Lecture notes: what a Kelch repeat surface asks of a nanobody

The target is a Kelch repeat protein from the parasitic worm Trichostrongylus colubriformis, and the sequence used here may be only one domain of it. Kelch repeats typically fold into the sheet-like blades of a beta-propeller.

Target sequence: MRFDDSNTSFHMKMDSILPYDVEGQCCALHNGYIYIIGGYDGISVTDTIVRYSISDKSSEVLPTRLSTARENHVCEVIFDRYVVVMAGWDGRQALDSVEIFKIIEESPYLIPTGIELSLCQSRNRPASVSIDL

The binder is a nanobody, a single antibody domain that binds mainly through three loops, CDR1, CDR2 and CDR3, carried on a framework. It began as follows.

Starting binder: QVQLVESGGGLVQAGGSLRLSCAASGFTFSLFGMHWYRQAPGKEREWVAAISARGRNTHYADSVKGRFTISRDNAKNTVYLQMNSLKPEDTAVYYCNVITLSRSGILTEYWGQGTQVTVSS

Predicted starting complex, target first:
Amino acid sequence: MRFDDSNTSFHMKMDSILPYDVEGQCCALHNGYIYIIGGYDGISVTDTIVRYSISDKSSEVLPTRLSTARENHVCEVIFDRYVVVMAGWDGRQALDSVEIFKIIEESPYLIPTGIELSLCQSRNRPASVSIDL
Amino acid sequence: QVQLVESGGGLVQAGGSLRLSCAASGFTFSLFGMHWYRQAPGKEREWVAAISARGRNTHYADSVKGRFTISRDNAKNTVYLQMNSLKPEDTAVYYCNVITLSRSGILTEYWGQGTQVTVSS
Repeated sequence: MRFDDSNTSFHMKMDSILPYDVEGQCCALHNGYIYIIGGYDGISVTDTIVRYSISDKSSEVLPTRLSTARENHVCEVIFDRYVVVMAGWDGRQALDSVEIFKIIEESPYLIPTGIELSLCQSRNRPASVSIDL
Repeated sequence: QVQLVESGGGLVQAGGSLRLSCAASGFTFSLFGMHWYRQAPGKEREWVAAISARGRNTHYADSVKGRFTISRDNAKNTVYLQMNSLKPEDTAVYYCNVITLSRSGILTEYWGQGTQVTVSS
């Protein structure tokens, strides 16, 4: 279902889609839009989220940001409604935090749910993770 | 068992103010962010504002920025929406909303019954 560490060709496509250079981001696809989340922009680990329209071939930097800037994290769309963003690296340490956003059809398109939870173990570059609650 | 009960709606003249409240029960209020939505006649429900579990982060729809303030009192299990400089376009049913996560990993979205706000010109 998800790309586990096979990001090389997708990374090259993302360079042509984004309004800035970035690597180590995660991507979530929902209803013809790609949400490009976080990463390292060559200067810093970023908390930026970009919404790319596949049909329009255009992008928009969202007003919503990660609460923690991260790269090499994992993101996933669940229940066709939520983007889950977990783990990664903030420039100083591996992260155990999880952020969950609800997808809505009007700006800001991603709303933080405000759910606070952590993984059992911090991970940089997770292939997959389990959430214990 | 989860309940969200909105109050404070009513009729107000354009330029006026209202404060909405949402009393929450049946879940650990301080662990989850709270949201306000609204639905105008003939329109789809739209998001208005969000506040993080501890109240440190707030977010607003562009149409209400600078006029509306979301806040919460975790001791009272209540979220508020202070609405200032009201416009006829703000006329809608206002809903309180929470998304909870169970220990088994189930996300569940809950809605209140709504409170009517009517802004006359």

Residue numbers simply count along each chain and follow no antibody numbering scheme. Every structure, gain, loss and tie described below was computed, not measured.

The site combined strand residues, including Arg81, Tyr82, Lys102, Ile111 and Pro112, with a loop running through Thr113, Gly114, Ile115 and Glu116. It therefore offered greasy patches, exposed backbone, and charges of both signs. In the starting model, the binder's CDR3 residue Ile99 lay against target Tyr82, Lys102 and Thr113, while its neighbor in the loop, Glu109, formed salt bridges with target Arg81 and Lys102. In CDR1, binder Gly33 paired backbone to backbone with target Gly114, and His35 bonded to the backbone of Pro112. In CDR2, binder Arg54 formed a salt bridge with target Glu116.

Each round put two swaps into the running best, which at first was the starting binder.

Round one tried Ile99Leu and Glu109Ala, both in CDR3. The variant's predicted affinity for the target was far lower than that of the running best, which stayed unchanged. Ile99 had packed against target Tyr82, Lys102 and Thr113, and Glu109 had paired with Arg81 and Lys102. The model could not place the variant with confidence, so its new contacts cannot be read. Alanine carries no charge, so losing the salt bridges probably hurt, though the leucine may have contributed.

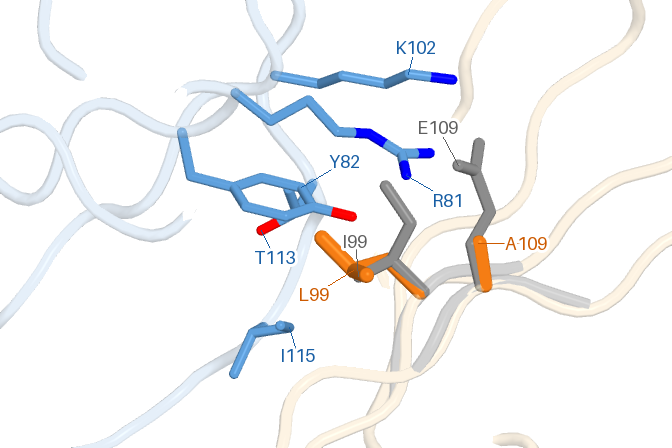
Binder swaps Ile99Leu and Glu109Ala, laid onto the earlier pose, with old side chains gray, new ones orange, and target residues including Arg81, Tyr82 and Lys102 blue. Here and below, any dashes link polar atoms that lie close in one sampled model; the text counts only contacts that most of the models share.

Round two tried Ile99Met and Ser102Tyr, again in CDR3. It seems, from the prediction, that the pair was strongly unfavorable to binding, and neither swap was kept. Ile99 had its usual three partners, whereas Ser102 had only grazed target Leu133. Again no trustworthy placement emerged. Methionine is also greasy, so a greasy character alone may not satisfy position 99, but the bulky tyrosine could equally have caused the trouble.

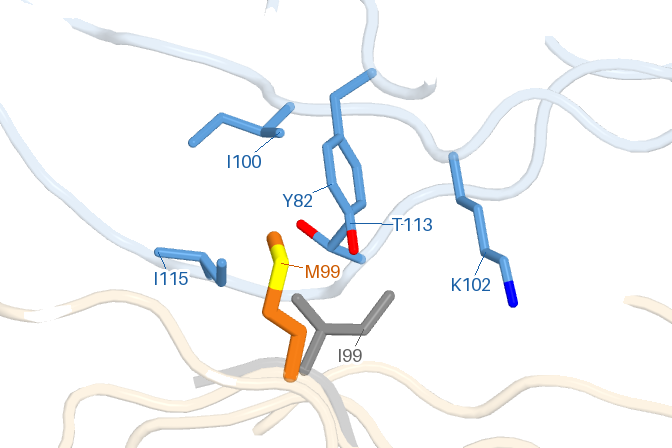
Binder swap Ile99Met, laid onto the earlier pose, near target Tyr82, Ile100, Lys102, Thr113 and Ile115.

Round three tried Gly33Thr in CDR1 and Glu109Asp in CDR3. Together they were expected to lower affinity for the target by a wide margin, and the running best stood. Gly33 had met target Gly114 through backbone alone, and Glu109 had bridged to Arg81 and Lys102. The model settled on no reliable arrangement. Aspartate keeps the negative charge but is shorter, and threonine adds bulk where glycine had none; either change might explain the loss.

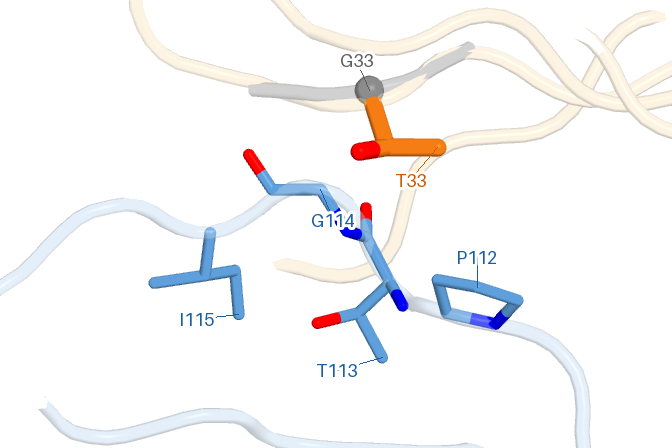
Binder swap Gly33Thr, laid onto the earlier pose, beside target Pro112, Thr113, Gly114 and Ile115.

Round four tried Arg54Ile in CDR2 and Ile99Thr in CDR3. With both made, recognition of the target was predicted to deteriorate severely, so both were dropped. Arg54 had held target Glu116 by opposite charge, which isoleucine cannot do. Threonine is more polar than the isoleucine that had rested on Tyr82, Lys102 and Thr113. Since the variant's pose was uncertain, the two effects cannot be separated.

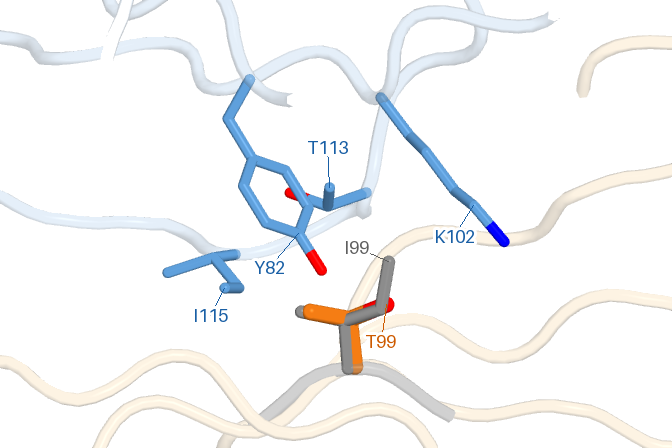
Binder swap Ile99Thr, near target Tyr82, Lys102, Thr113 and Ile115.

Round five tried Ile99Arg and Leu101Ile, both in CDR3. The variant's association with the target was predicted to be heavily disfavored relative to the running best, which was left as it was. Leu101 had packed on target Ile115 and Leu117. No dependable pose was found for the pair. A likely reason is that arginine brought positive charge to a spot beside target Lys102, also positive; the part played by Leu101Ile remains unknown.

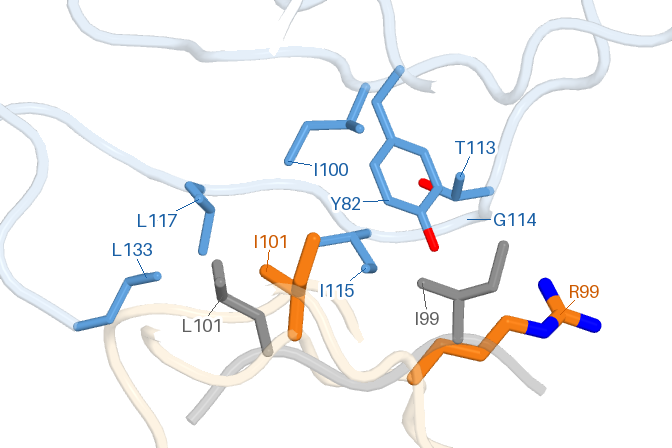
Binder swaps Ile99Arg and Leu101Ile, among target residues including Tyr82, Ile100, Ile115 and Leu117.

Round six tried Ser30Arg in CDR1 and Gly55Ser in CDR2. Predicted affinity for the target was higher than that of the running best, so both swaps were carried forward. Gly55 had made no lasting contact. Ser55 formed a hydrogen bond to target Glu116 through its backbone and another hydrogen bond to the same residue, and the backbone of neighboring Arg54 joined in. Serine's small polar side chain probably suits this acidic spot. Arg30 touched nothing steadily, so the contacts do not show whether it helped.

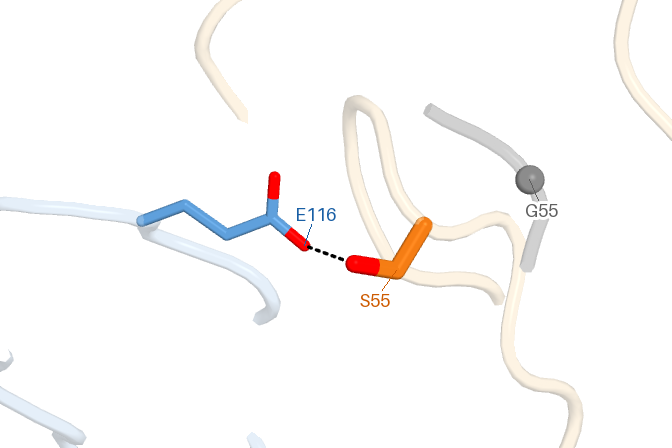
Binder swap Gly55Ser, with the old binder laid onto the new pose, beside target Glu116.

Round seven tried Gly105Pro and Glu109Arg in CDR3. It seems, by prediction, that this pair was very unfavorable to binding, and the running best kept its glycine and glutamate. Gly105 had no steady partner, while Glu109 now bridged to target Lys102. The modelled placement was not trustworthy. Arginine reverses the charge and would face a positive lysine, which is a plausible cause, although the stiff proline may also have disturbed the loop.

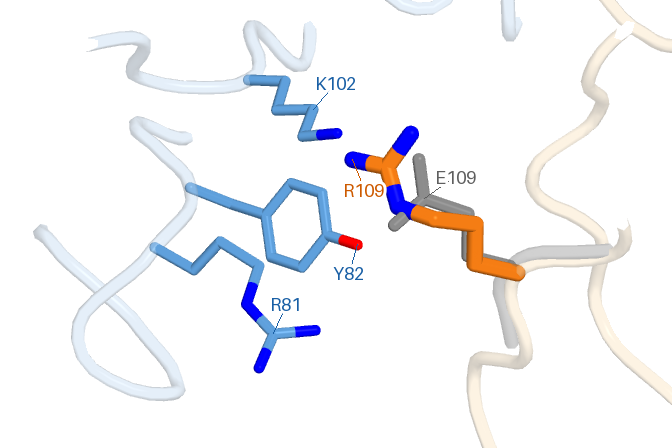
Binder swap Glu109Arg, laid onto the earlier pose, near target Arg81, Tyr82 and Lys102.

Round eight tried Asn57Gln in CDR2 and brought back Ile99Leu in CDR3. The combination was expected to lower affinity for the target greatly, and it was set aside. Asn57 had made only slight contact with target Ser67, and Ile99 still lay against Tyr82, Lys102 and Thr113. With no confident placement, the new contacts are unknown. Leucine matches isoleucine in size and greasiness but differs in shape, so shape may matter here.

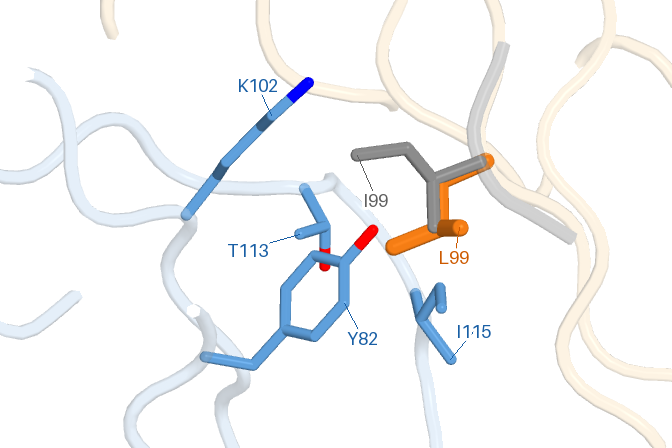
Binder swap Ile99Leu, near target Tyr82, Lys102, Thr113 and Ile115.

Round nine tried His35Phe in CDR1 and Ser55Gln in CDR2. Recognition of the target was predicted to deteriorate sharply, and the running best held. His35 had bonded to the backbone of target Pro112 and Thr113; Phe35 packed on Lys102 and Ile111 instead. Gln55 kept none of Ser55's bonds to Glu116, and the whole pose shifted. Phenylalanine's side chain cannot hydrogen bond as histidine's can, so lost polar contacts probably outweighed the added packing.

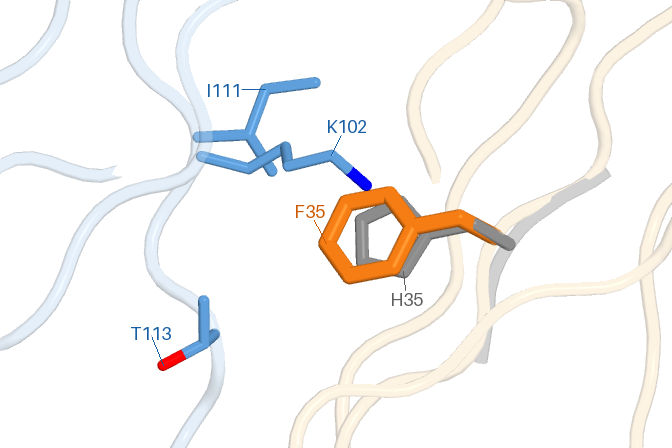
Binder swap His35Phe, with the old binder laid onto the new pose, near target Lys102, Ile111 and Thr113.

Round ten tried Gly33Arg in CDR1 and Arg103Ser in CDR3. The variant's association with the target was predicted to be far weaker than the running best's, and neither swap survived. Gly33 had sat lightly against target Thr113, Gly114 and Ile115, and Arg103 had brushed Leu133. The new pose could not be trusted. Arginine is far larger than glycine, so crowding is the likelier problem, though Arg103Ser was not tested alone.

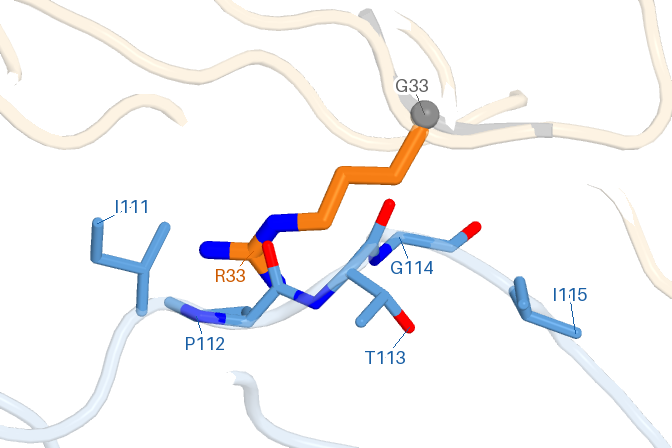
Binder swap Gly33Arg, laid onto the earlier pose, near target Ile111, Pro112, Thr113, Gly114 and Ile115.

Round eleven tried Ile99Val and Leu107Ile, both in CDR3. Predicted affinity for the target was much lower than that of the running best, which did not change. Val99 kept Tyr82 and Thr113 but lost Lys102. Ile107 kept Phe79 and Tyr82 and exchanged Ile78 for Ile100. Valine is smaller than isoleucine and may have filled the spot less well. Backbone bonds from Ala53 to Gly114 and from Arg54 to Glu116 also vanished, so the damage was not confined to the swapped positions.

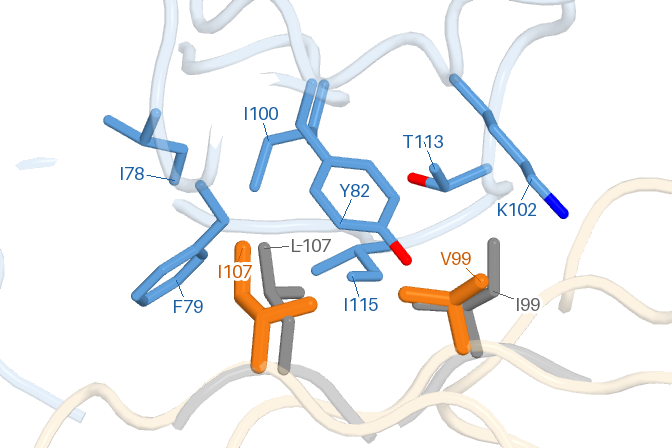
Binder swaps Ile99Val and Leu107Ile, among target residues including Phe79, Tyr82, Ile100 and Lys102.

Round twelve tried Phe32Tyr in CDR1 and Ser52His in CDR2. It seems, from the prediction, that the pair was inconsequential for binding, and the running best was retained. Tyr32 packed on target Ile115 just as Phe32 had. His52 kept Gly114 and added Pro112. Leu101 lost its packing on Ile115 while Leu107 gained Ile100. Tyrosine keeps the aromatic ring of phenylalanine, which may be why that contact survived.

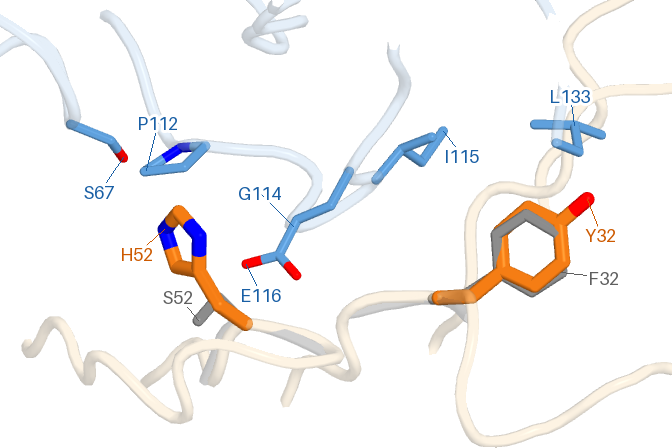
Binder swaps Phe32Tyr and Ser52His, near target residues including Pro112, Gly114, Ile115 and Glu116.

Round thirteen tried Ser55Lys in CDR2 and Gly105Ser in CDR3. Together they were expected to lower affinity for the target, though less drastically than many earlier pairs, and they were not adopted. Lys55 lost both of Ser55's hydrogen bonds to Glu116 and found no steady partner. Ser105 only skimmed Phe79 and Leu133. Opposite charge alone evidently did not secure Glu116 in this model; lysine's length may have been a poor substitute for compact serine.

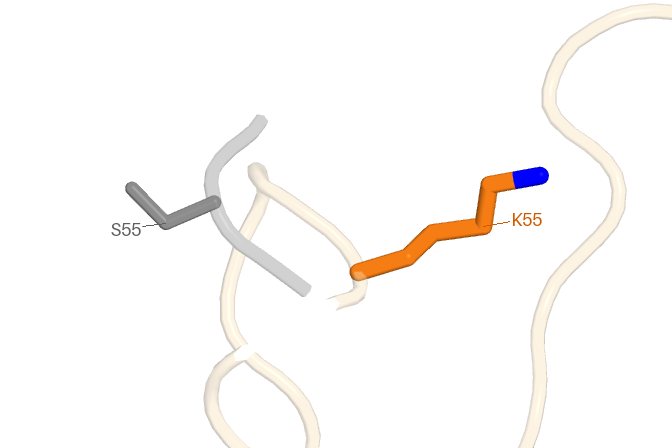
Binder swap Ser55Lys, with the old binder laid onto the new pose and no target residue close enough to be drawn.

Round fourteen tried Leu31Asp in CDR1 and Asn57Arg in CDR2. With both in place, recognition of the target was predicted to improve, and both joined the running best. Asn57 had barely reached target Ser67. The side chain of Arg57 hydrogen bonded to Ser67's backbone and packed against the residue, probably because arginine is longer and richer in polar groups. Asp31, like Leu31, had no steady contact, so its share is unclear.

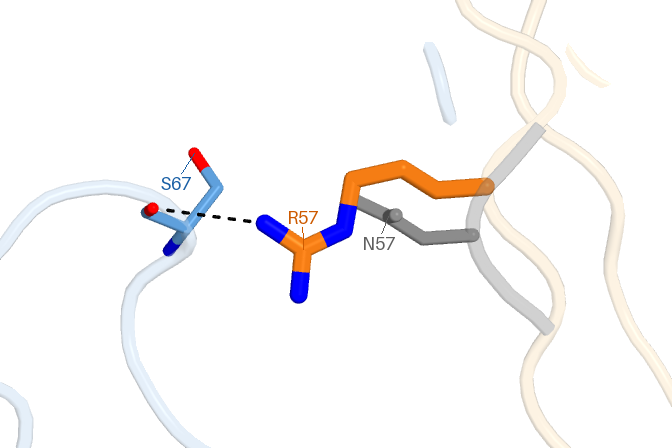
Binder swap Asn57Arg, beside target Ser67.

Round fifteen tried Ser55Gly in CDR2 and Thr100Val in CDR3. The variant's association with the target was predicted to be strongly disfavored relative to the running best, so Ser55 and Thr100 stayed. Gly55 lost both hydrogen bonds to Glu116, and those from Ser52 and the backbone of Arg54 disappeared too. Glycine has no side chain to offer a polar contact, which fits the loss. Position 100 touched nothing steadily before or after, so its effect cannot be read from contacts.

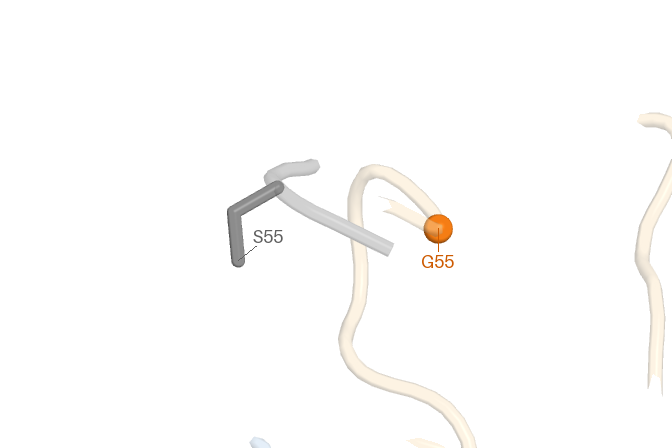
Binder swap Ser55Gly, with the old binder laid onto the new pose and no target residue close enough to be drawn.

Round sixteen tried Arg54Tyr in CDR2 and Leu107Lys in CDR3. Predicted affinity for the target was higher than that of the running best, and both swaps were carried forward. Tyr54 kept the backbone hydrogen bond to Glu116 and packed on that residue, perhaps helped by its broad aromatic ring. Lys107 gave up Leu107's packing on Ile78, Phe79, Tyr82 and Ile100 and made no steady contact. The pose shifted, however, and Leu101 now packed on Phe79 and Tyr82, which may have offset that loss.

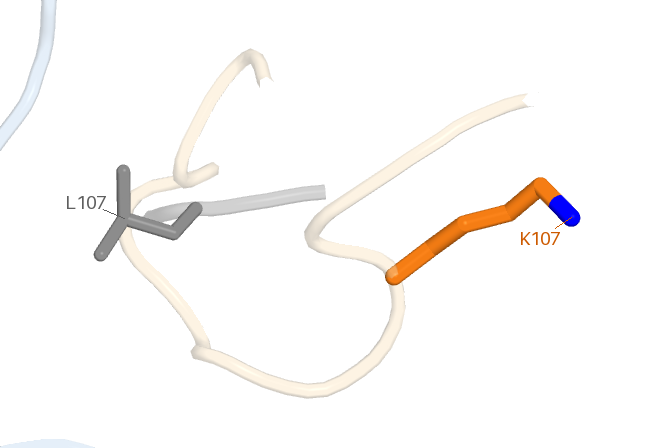
Binder swap Leu107Lys, with the old binder laid onto the new pose and no target residue close enough to be drawn.

That variant was the overall best, predicted to bind far better than the starting binder. It carried Ser30Arg, Leu31Asp, Arg54Tyr, Gly55Ser, Asn57Arg and Leu107Lys. In its model, Asp31 also hydrogen bonded to target Ser128.

Final binder: QVQLVESGGGLVQAGGSLRLSCAASGFTFRDFGMHWYRQAPGKEREWVAAISAYSRRTHYADSVKGRFTISRDNAKNTVYLQMNSLKPEDTAVYYCNVITLSRSGIKTEYWGQGTQVTVSS

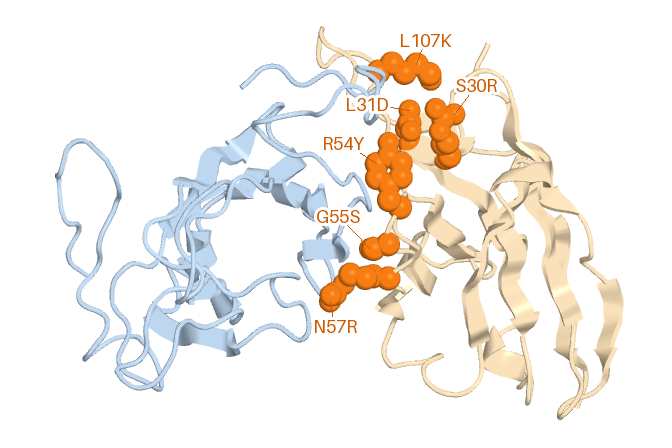
The whole final complex, with the target pale blue, the binder pale orange, and side chains that differ from the start shown as orange spheres.

What, then, does this target want from a binder? The predictions favor isoleucine at position 99, against Tyr82, Lys102 and Thr113. Leucine, methionine, threonine, arginine and valine all fared far worse there, though always alongside another swap. They also favor glutamate at 109, facing Arg81 and Lys102; alanine, aspartate and arginine each belonged to a badly losing pair. Glycine at 33 is best left alone, since both larger replacements came with large losses, and His35 appears useful for its bonds to the backbone of Pro112 and Thr113.

Around Glu116, the predictions favor a small polar serine at 55 over glycine, glutamine or lysine, and they accept tyrosine at 54. Arginine at 57 looks suited to reaching Ser67. Leu101 supplies greasy packing on Phe79, Tyr82, Ile100 and Ile115, while position 107 can apparently do without it when the pose adjusts. The things to avoid are positive charge beside Lys102, bulk at position 33, and any change that gives up the hydrogen bonds to Glu116. Because swaps always came in pairs, these remain leads to test one at a time, not settled rules.